Biochemist: The target is a bacterial HEPN domain-containing protein: MKSETKIWLDYAEENLKSSKILLDNKLYNPSLQNTQQSVEKALKAIVVEYGINLKRTHDILELKYLLQRKDIIVNISDDECDLLNAIYLPSKYPMLGNHL

The starting nanobody, numbered sequentially along its chain, is: DVQLVESGGGLVNPGGSLRLSCAASGRTISDIAVGWFRQAPGKEREFVVAIAAFGLTVDAVSLEGRFTISRDNAKNTVYLQINSLRPEDTAVYYCASTGSPYAGVYVPTDNYDYWGQGTLVTVSS

Structural biologist: All structures and binding effects here are computed rather than measured.

Biochemist: What happens with Y102->W and V107->P in the binder's CDR3?

Structural biologist: Predicted affinity rises, and this variant becomes the reference. Y102 lay against the target's A12, E13, L16 and A42 and hydrogen-bonded to S38. Tryptophan keeps that bond, adds one to the A12 backbone, and fits against A12, S38, V39 and A42. The binder's A53 and F54 also gain contacts. Position 107 makes no lasting contact either way, so the larger ring is the likelier cause, though the pair cannot prove it.

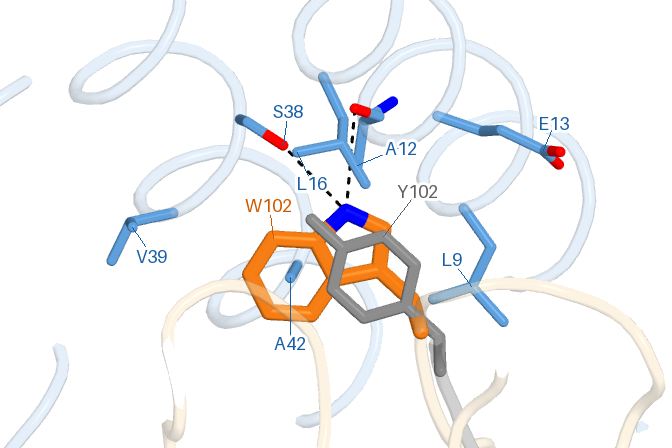
Y102->W near target A12, S38, V39 and A42, with the old side chain gray, the new one orange and target residues blue. Here and below, any dashes link polar atoms that lie close in one sampled model; some don't hold up in repeat predictions, and the text doesn't count them.

Biochemist: And W102->R?

Structural biologist: It scores far below the reference, with no reliable placement on the target. Arginine probably cannot reproduce the ring's fit, and would put a charge among the nonpolar A12, V39 and A42.

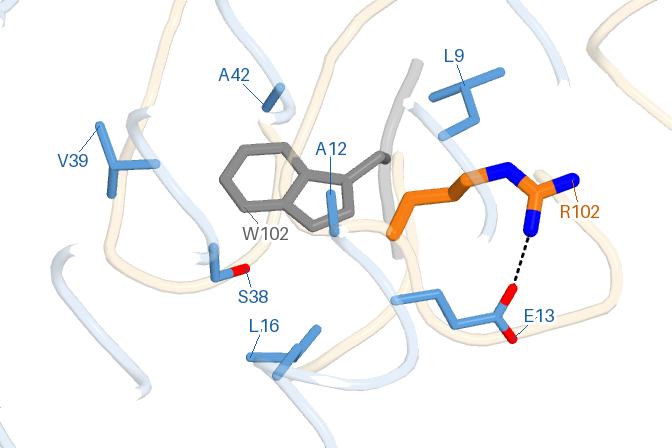
W102->R beside target A12, S38, V39 and A42.

Biochemist: What about T57->S in CDR2, with Y106->F in CDR3?

Structural biologist: Predicted affinity holds level, so neither is kept. Serine preserves threonine's hydrogen bonding to target N75 and adds a backbone bond. Y106 rested on target E49, while phenylalanine also reaches M1, T5, L9, A45 and I46. The extra contacts bring no net gain.

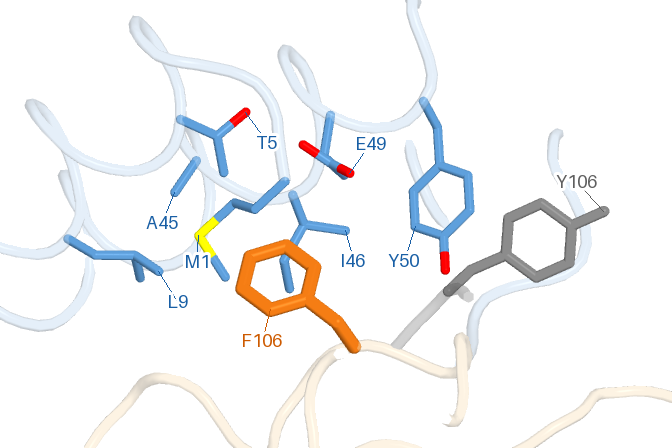
Y106->F near target L9, I46 and E49, with the old binder laid onto the new pose.

Biochemist: How does N111->L in CDR3 fare?

Structural biologist: It scores about even with the reference and is set aside. Both side chains lean on target M1, so a greasier residue seems to add little there.

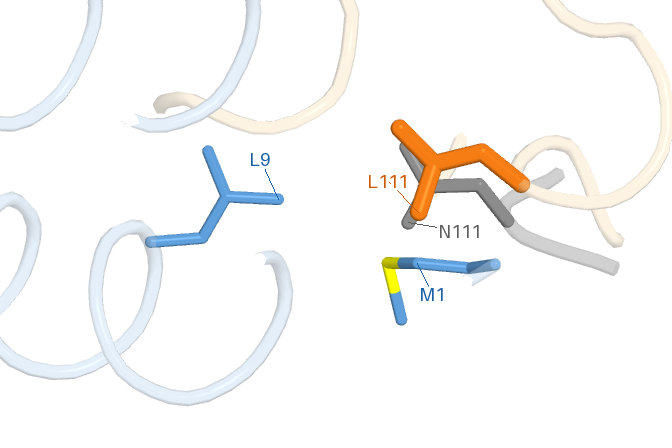
N111->L with target M1 and L9.

Biochemist: Suppose CDR3 takes P101->R and Y106->D.

Structural biologist: Predicted affinity falls sharply, and the binding pose becomes uncertain. P101 sat against target E13 and L16, and Y106 against E49. Losing proline may loosen the loop, and aspartate may repel E49; either could be responsible.

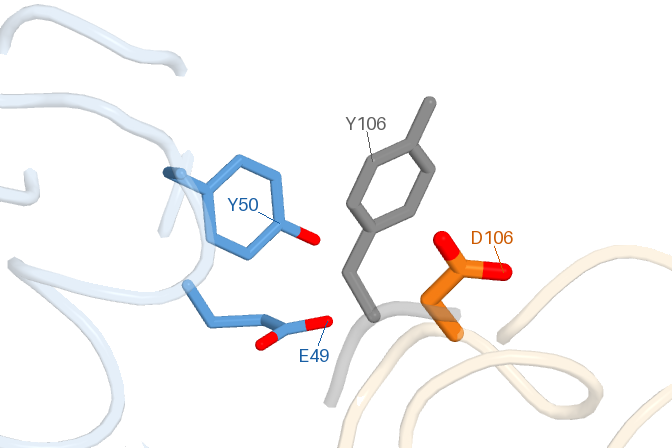
Y106->D near target E49 and Y50, with the variant laid onto the earlier design's pose.

Biochemist: What do A53->F and D59->W do in CDR2?

Structural biologist: The variant scores far lower, without a dependable pose. A53 touched target L16, while D59 paired backbones with I73 and hydrogen-bonded to N75. Bulky rings could crowd either site, and tryptophan cannot accept hydrogen bonds as aspartate does.

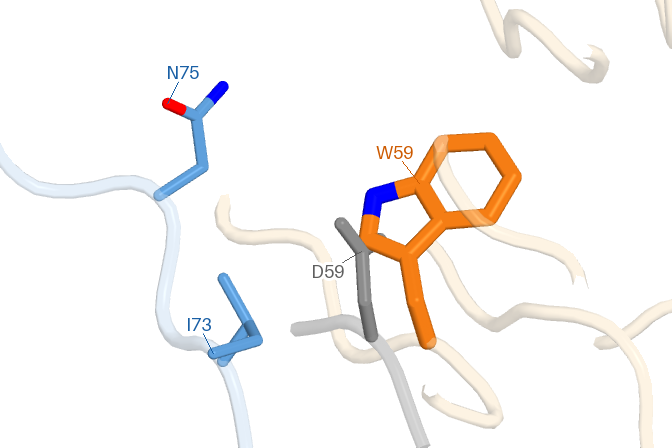
D59->W beside target I73 and N75.

Biochemist: And F54->D, T57->M and D59->S, all in CDR2?

Structural biologist: Predicted affinity falls steeply, and no convincing complex emerges. F54 covered target L16, T35, S38 and V39, a largely nonpolar patch ill suited to aspartate. The other replacements alter side chains at the hydrogen bonds to N75, so the blame cannot be assigned.

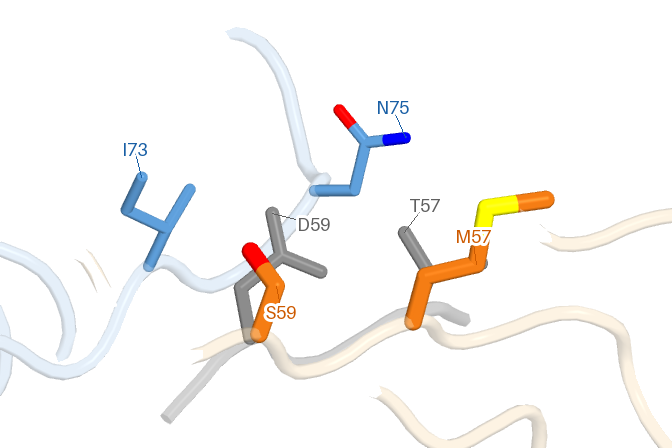
T57->M and D59->S with target I73 and N75.

Biochemist: What comes of V105->G in CDR3?

Structural biologist: Predicted affinity rises, making this the reference. Valine only grazed target I46; glycine grazes I46 and Y50, and the binder's N111 loses its contact with M1. These contacts don't explain the gain, though glycine may let the loop settle more easily.

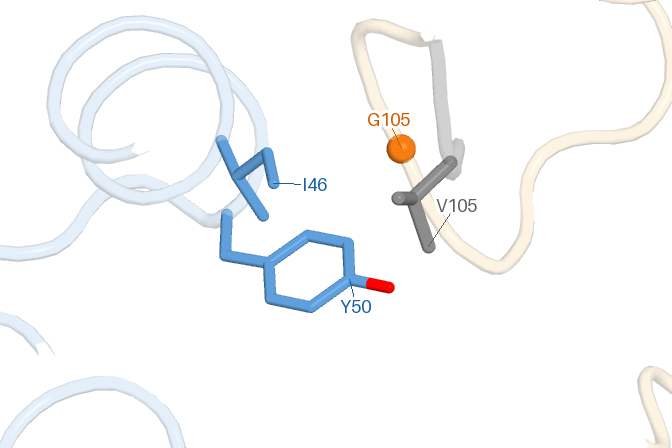
V105->G near target I46 and Y50.

Biochemist: How about Y106->I, P108->R and Y112->F in CDR3?

Structural biologist: That scores below the reference. Y106 lay on target I46 with a backbone hydrogen bond to Y50; isoleucine loses both and meets E49 instead. Arginine adds a salt bridge to proline's contact with E49, while position 112 stays off the target. Contacts around E13 also shift. The losses at 106 may outweigh the bridge.

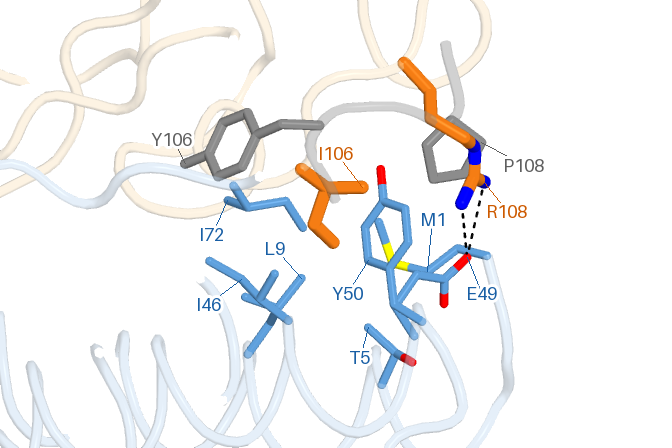
Y106->I and P108->R near target I46, E49 and Y50.

Biochemist: What if F54->T is paired with G104->Y in CDR3?

Structural biologist: Predicted affinity falls a long way, leaving no trustworthy pose. Threonine would cover less of the target's L16 and V39 than phenylalanine. G104 skimmed target residues including L9, A45 and I46, where tyrosine may not fit. Either could do the damage.

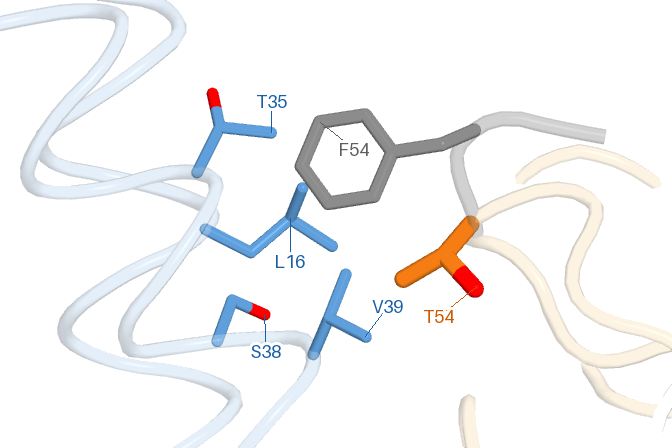
F54->T with target L16, T35, S38 and V39.

Biochemist: And the reversal W102->Y, alone?

Structural biologist: It scores far below the reference. Tyrosine still touches target A12 and A42 and hydrogen-bonds to S38, but no longer nestles against S38 and V39. A new contact between the binder's T57 and N75 does not compensate. This isolates tryptophan's value, which probably lies in filling the site more fully.

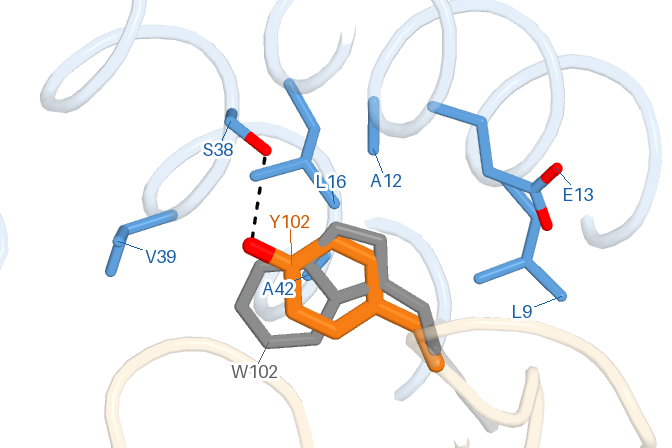
W102->Y near target A12, S38, V39 and A42.

Biochemist: What is the result of Y106->L with D110->L in CDR3?

Structural biologist: Predicted affinity falls. Y106 gives up its contacts with target I46 and Y50, and D110 its hydrogen bond to the M1 backbone. Neither leucine finds a stable partner, which plausibly explains the decline.

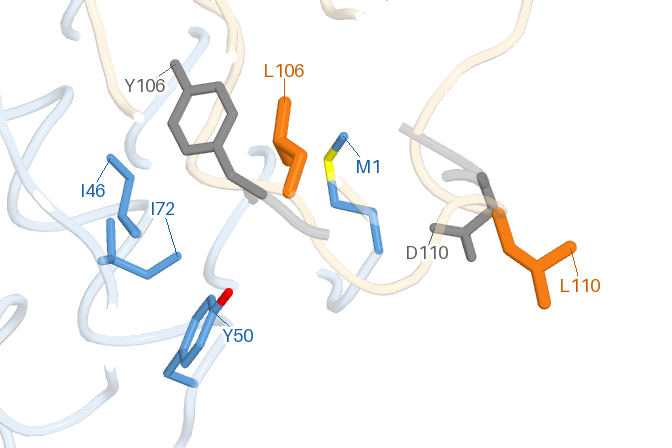
Y106->L and D110->L with target M1, I46 and Y50.

Biochemist: How does W102->R behave alongside Y106->F?

Structural biologist: The pair scores far lower, and its placement is unresolved. Tryptophan's fit around target V39 and tyrosine's on I46 are both at stake. Arginine is the likelier cause, having had the same effect alone.

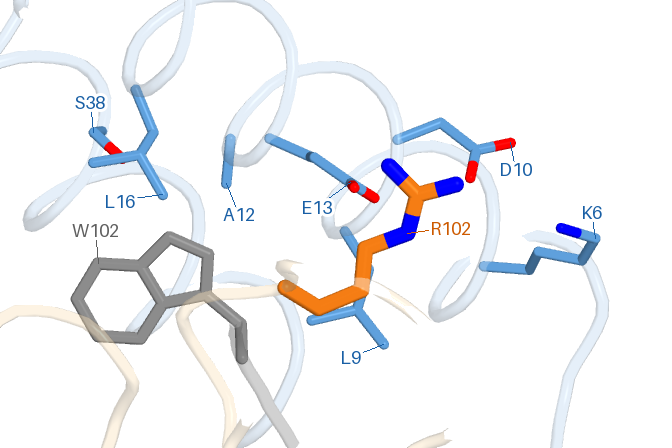
W102->R near target A12, E13, L16 and S38, with the variant laid onto the earlier design's pose.

Biochemist: What about A53->G, S100->G and P108->R, across CDR2 and CDR3?

Structural biologist: Predicted affinity rises, and the reference takes all three. Where proline simply touched target E49, arginine forms a salt bridge and reaches Y50. The glycines ease away from L16 and E13, while the binder's F54 gains S19 and W102 gains L16. Backbone hydrogen bonds from T57 to N75 and V61 to D71 are lost. Charge pairing and a closer aromatic fit may both help, but neither is isolated.

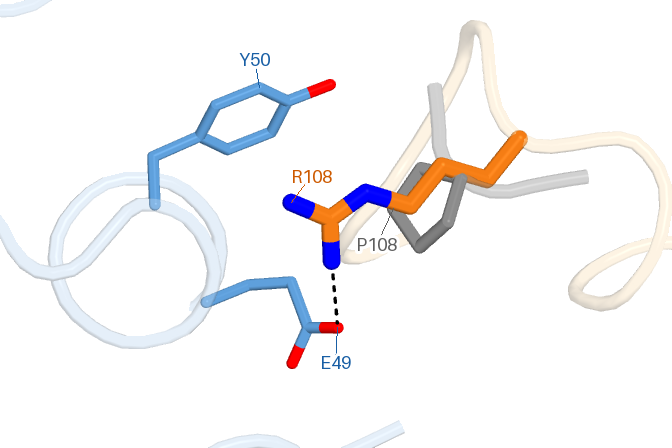
P108->R beside target E49 and Y50.

Biochemist: Then what do R108->F and N111->D do?

Structural biologist: They score below the reference. Phenylalanine still lies against target E49 and Y50 but cannot form the salt bridge. N111 only brushed M1, whereas aspartate brings a negative charge near E49. Both look electrostatically unfavorable, despite contacts gained by the binder's T57 and P107.

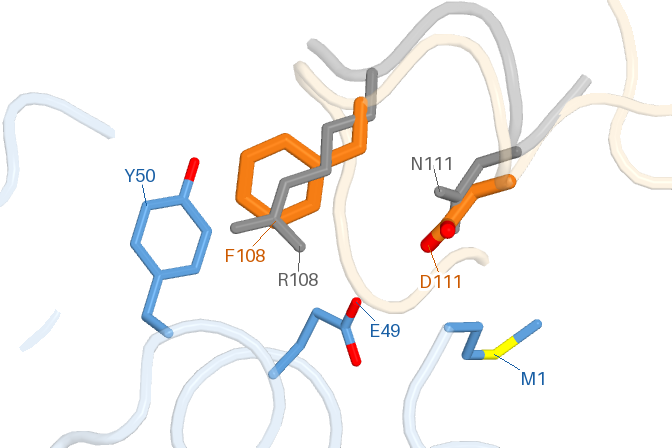
R108->F and N111->D with target M1, E49 and Y50.

Biochemist: And F54->K with D59->Y?

Structural biologist: Predicted affinity falls heavily, with no credible pose. Lysine puts a charge where the ring covered target L16 and V39, and tyrosine removes the carboxylate beside N75. Their effects cannot be separated.

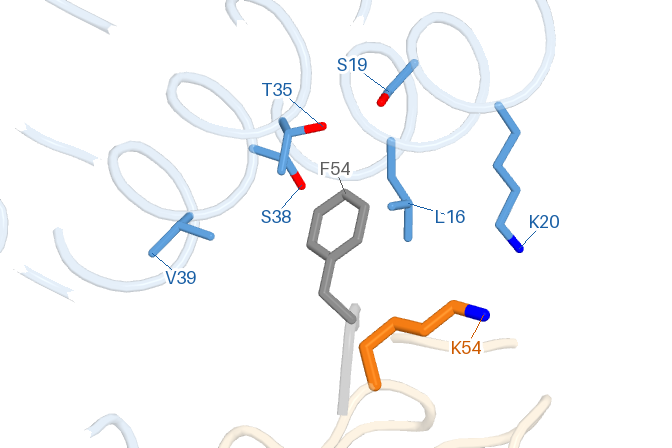
F54->K near target L16, S19, T35, S38 and V39.

Biochemist: What does N111->Y do by itself?

Structural biologist: It scores lower. Asparagine hardly reached target M1; tyrosine presses against M1 and E49 and hydrogen-bonds to E49. However, the binder's R108 loses its salt bridge, suggesting that tyrosine competes for E49 and displaces a more useful interaction.

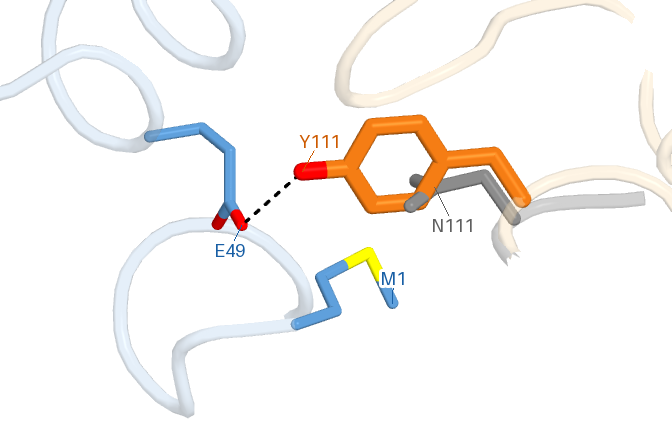
N111->Y beside target M1 and E49.

Biochemist: How do V58->I in CDR2 and N111->S compare?

Structural biologist: Predicted affinity rises, so both enter the reference. Isoleucine, like valine, only skims target I72, I73 and N75, and no longer reaches V74. Serine drops asparagine's faint contact with M1. The contacts offer no clear reason for the gain.

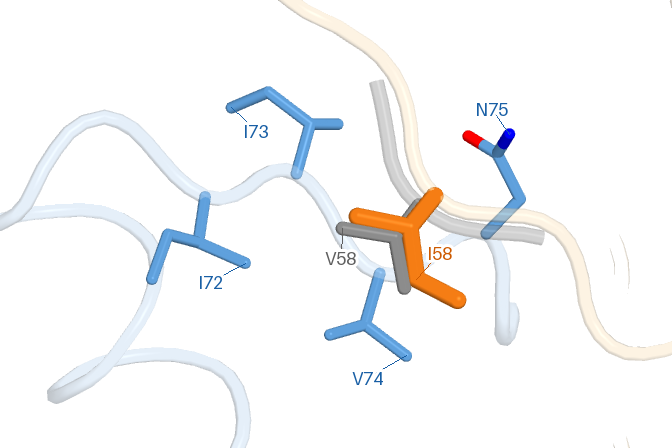
V58->I with target I72, I73, V74 and N75.

Biochemist: What about Y106->I, D110->E and Y112->F?

Structural biologist: The variant scores far below the reference. Isoleucine retains tyrosine's contact with target I46 and adds M1 and L9, while positions 110 and 112 remain unengaged. The binder's T57 and P107 gain contacts too, so the interface leaves this drop unexplained.

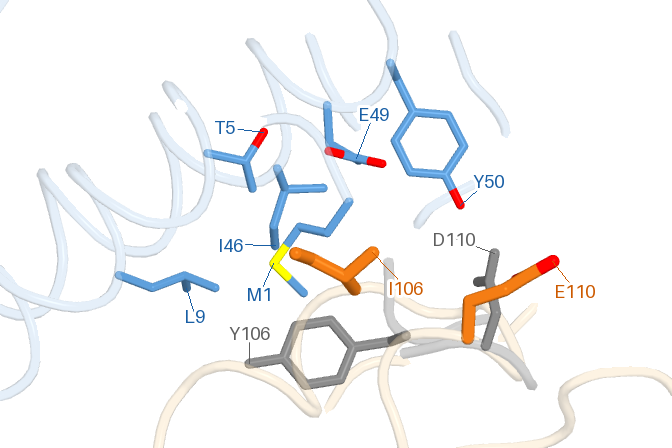
Y106->I and D110->E near target M1, L9, I46 and E49.

Biochemist: Which design comes out best overall?

Structural biologist: The one carrying A53->G, V58->I, S100->G, Y102->W, V105->G, V107->P, P108->R and N111->S. It scores far above the start, with a confidently predicted interface: DVQLVESGGGLVNPGGSLRLSCAASGRTISDIAVGWFRQAPGKEREFVVAIAGFGLTIDAVSLEGRFTISRDNAKNTVYLQINSLRPEDTAVYYCASTGGPWAGGYPRTDSYDYWGQGTLVTVSS

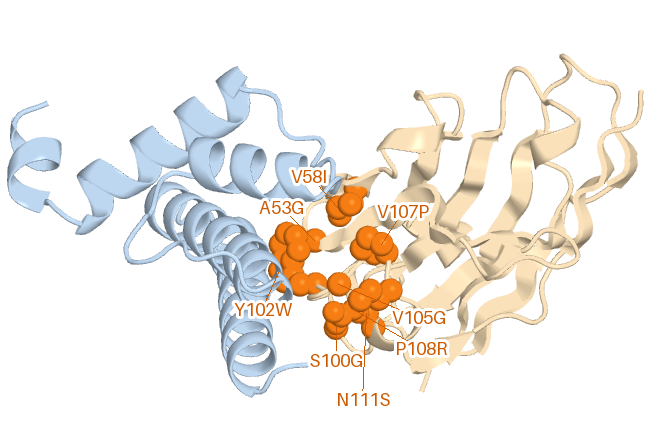
The final complex, with the target pale blue, the binder pale orange and side chains that differ from the start as orange spheres.

Biochemist: So what does this target want from a binder?

Structural biologist: The predictions favor aromatic rings against its helices. The best support is for tryptophan at binder position 102, covering target A12, L16, V39 and A42 and hydrogen-bonding to S38. F54 covers the adjoining patch around L16, T35 and V39, though it was only replaced in combinations.

Along the target's loop, the favored design uses T57 and D59 to pair backbones with N75 and I73 and to hydrogen-bond to N75, flanked by nonpolar L56 and V61. Elsewhere, binder R108 and D31 form salt bridges with target E49 and K20, P101 rests on E13 and L16, and Y106 on I46. Glycine is preferred to valine at 105, and a small residue suits 111.

The predictions argue against arginine or tyrosine at 102 and tyrosine at 111. Less certainly, since these changes came in groups, they disfavor acidic residues near E49, aliphatic side chains at 106, and replacing F54 or D59. Extra contacts alone are no guarantee of higher predicted affinity.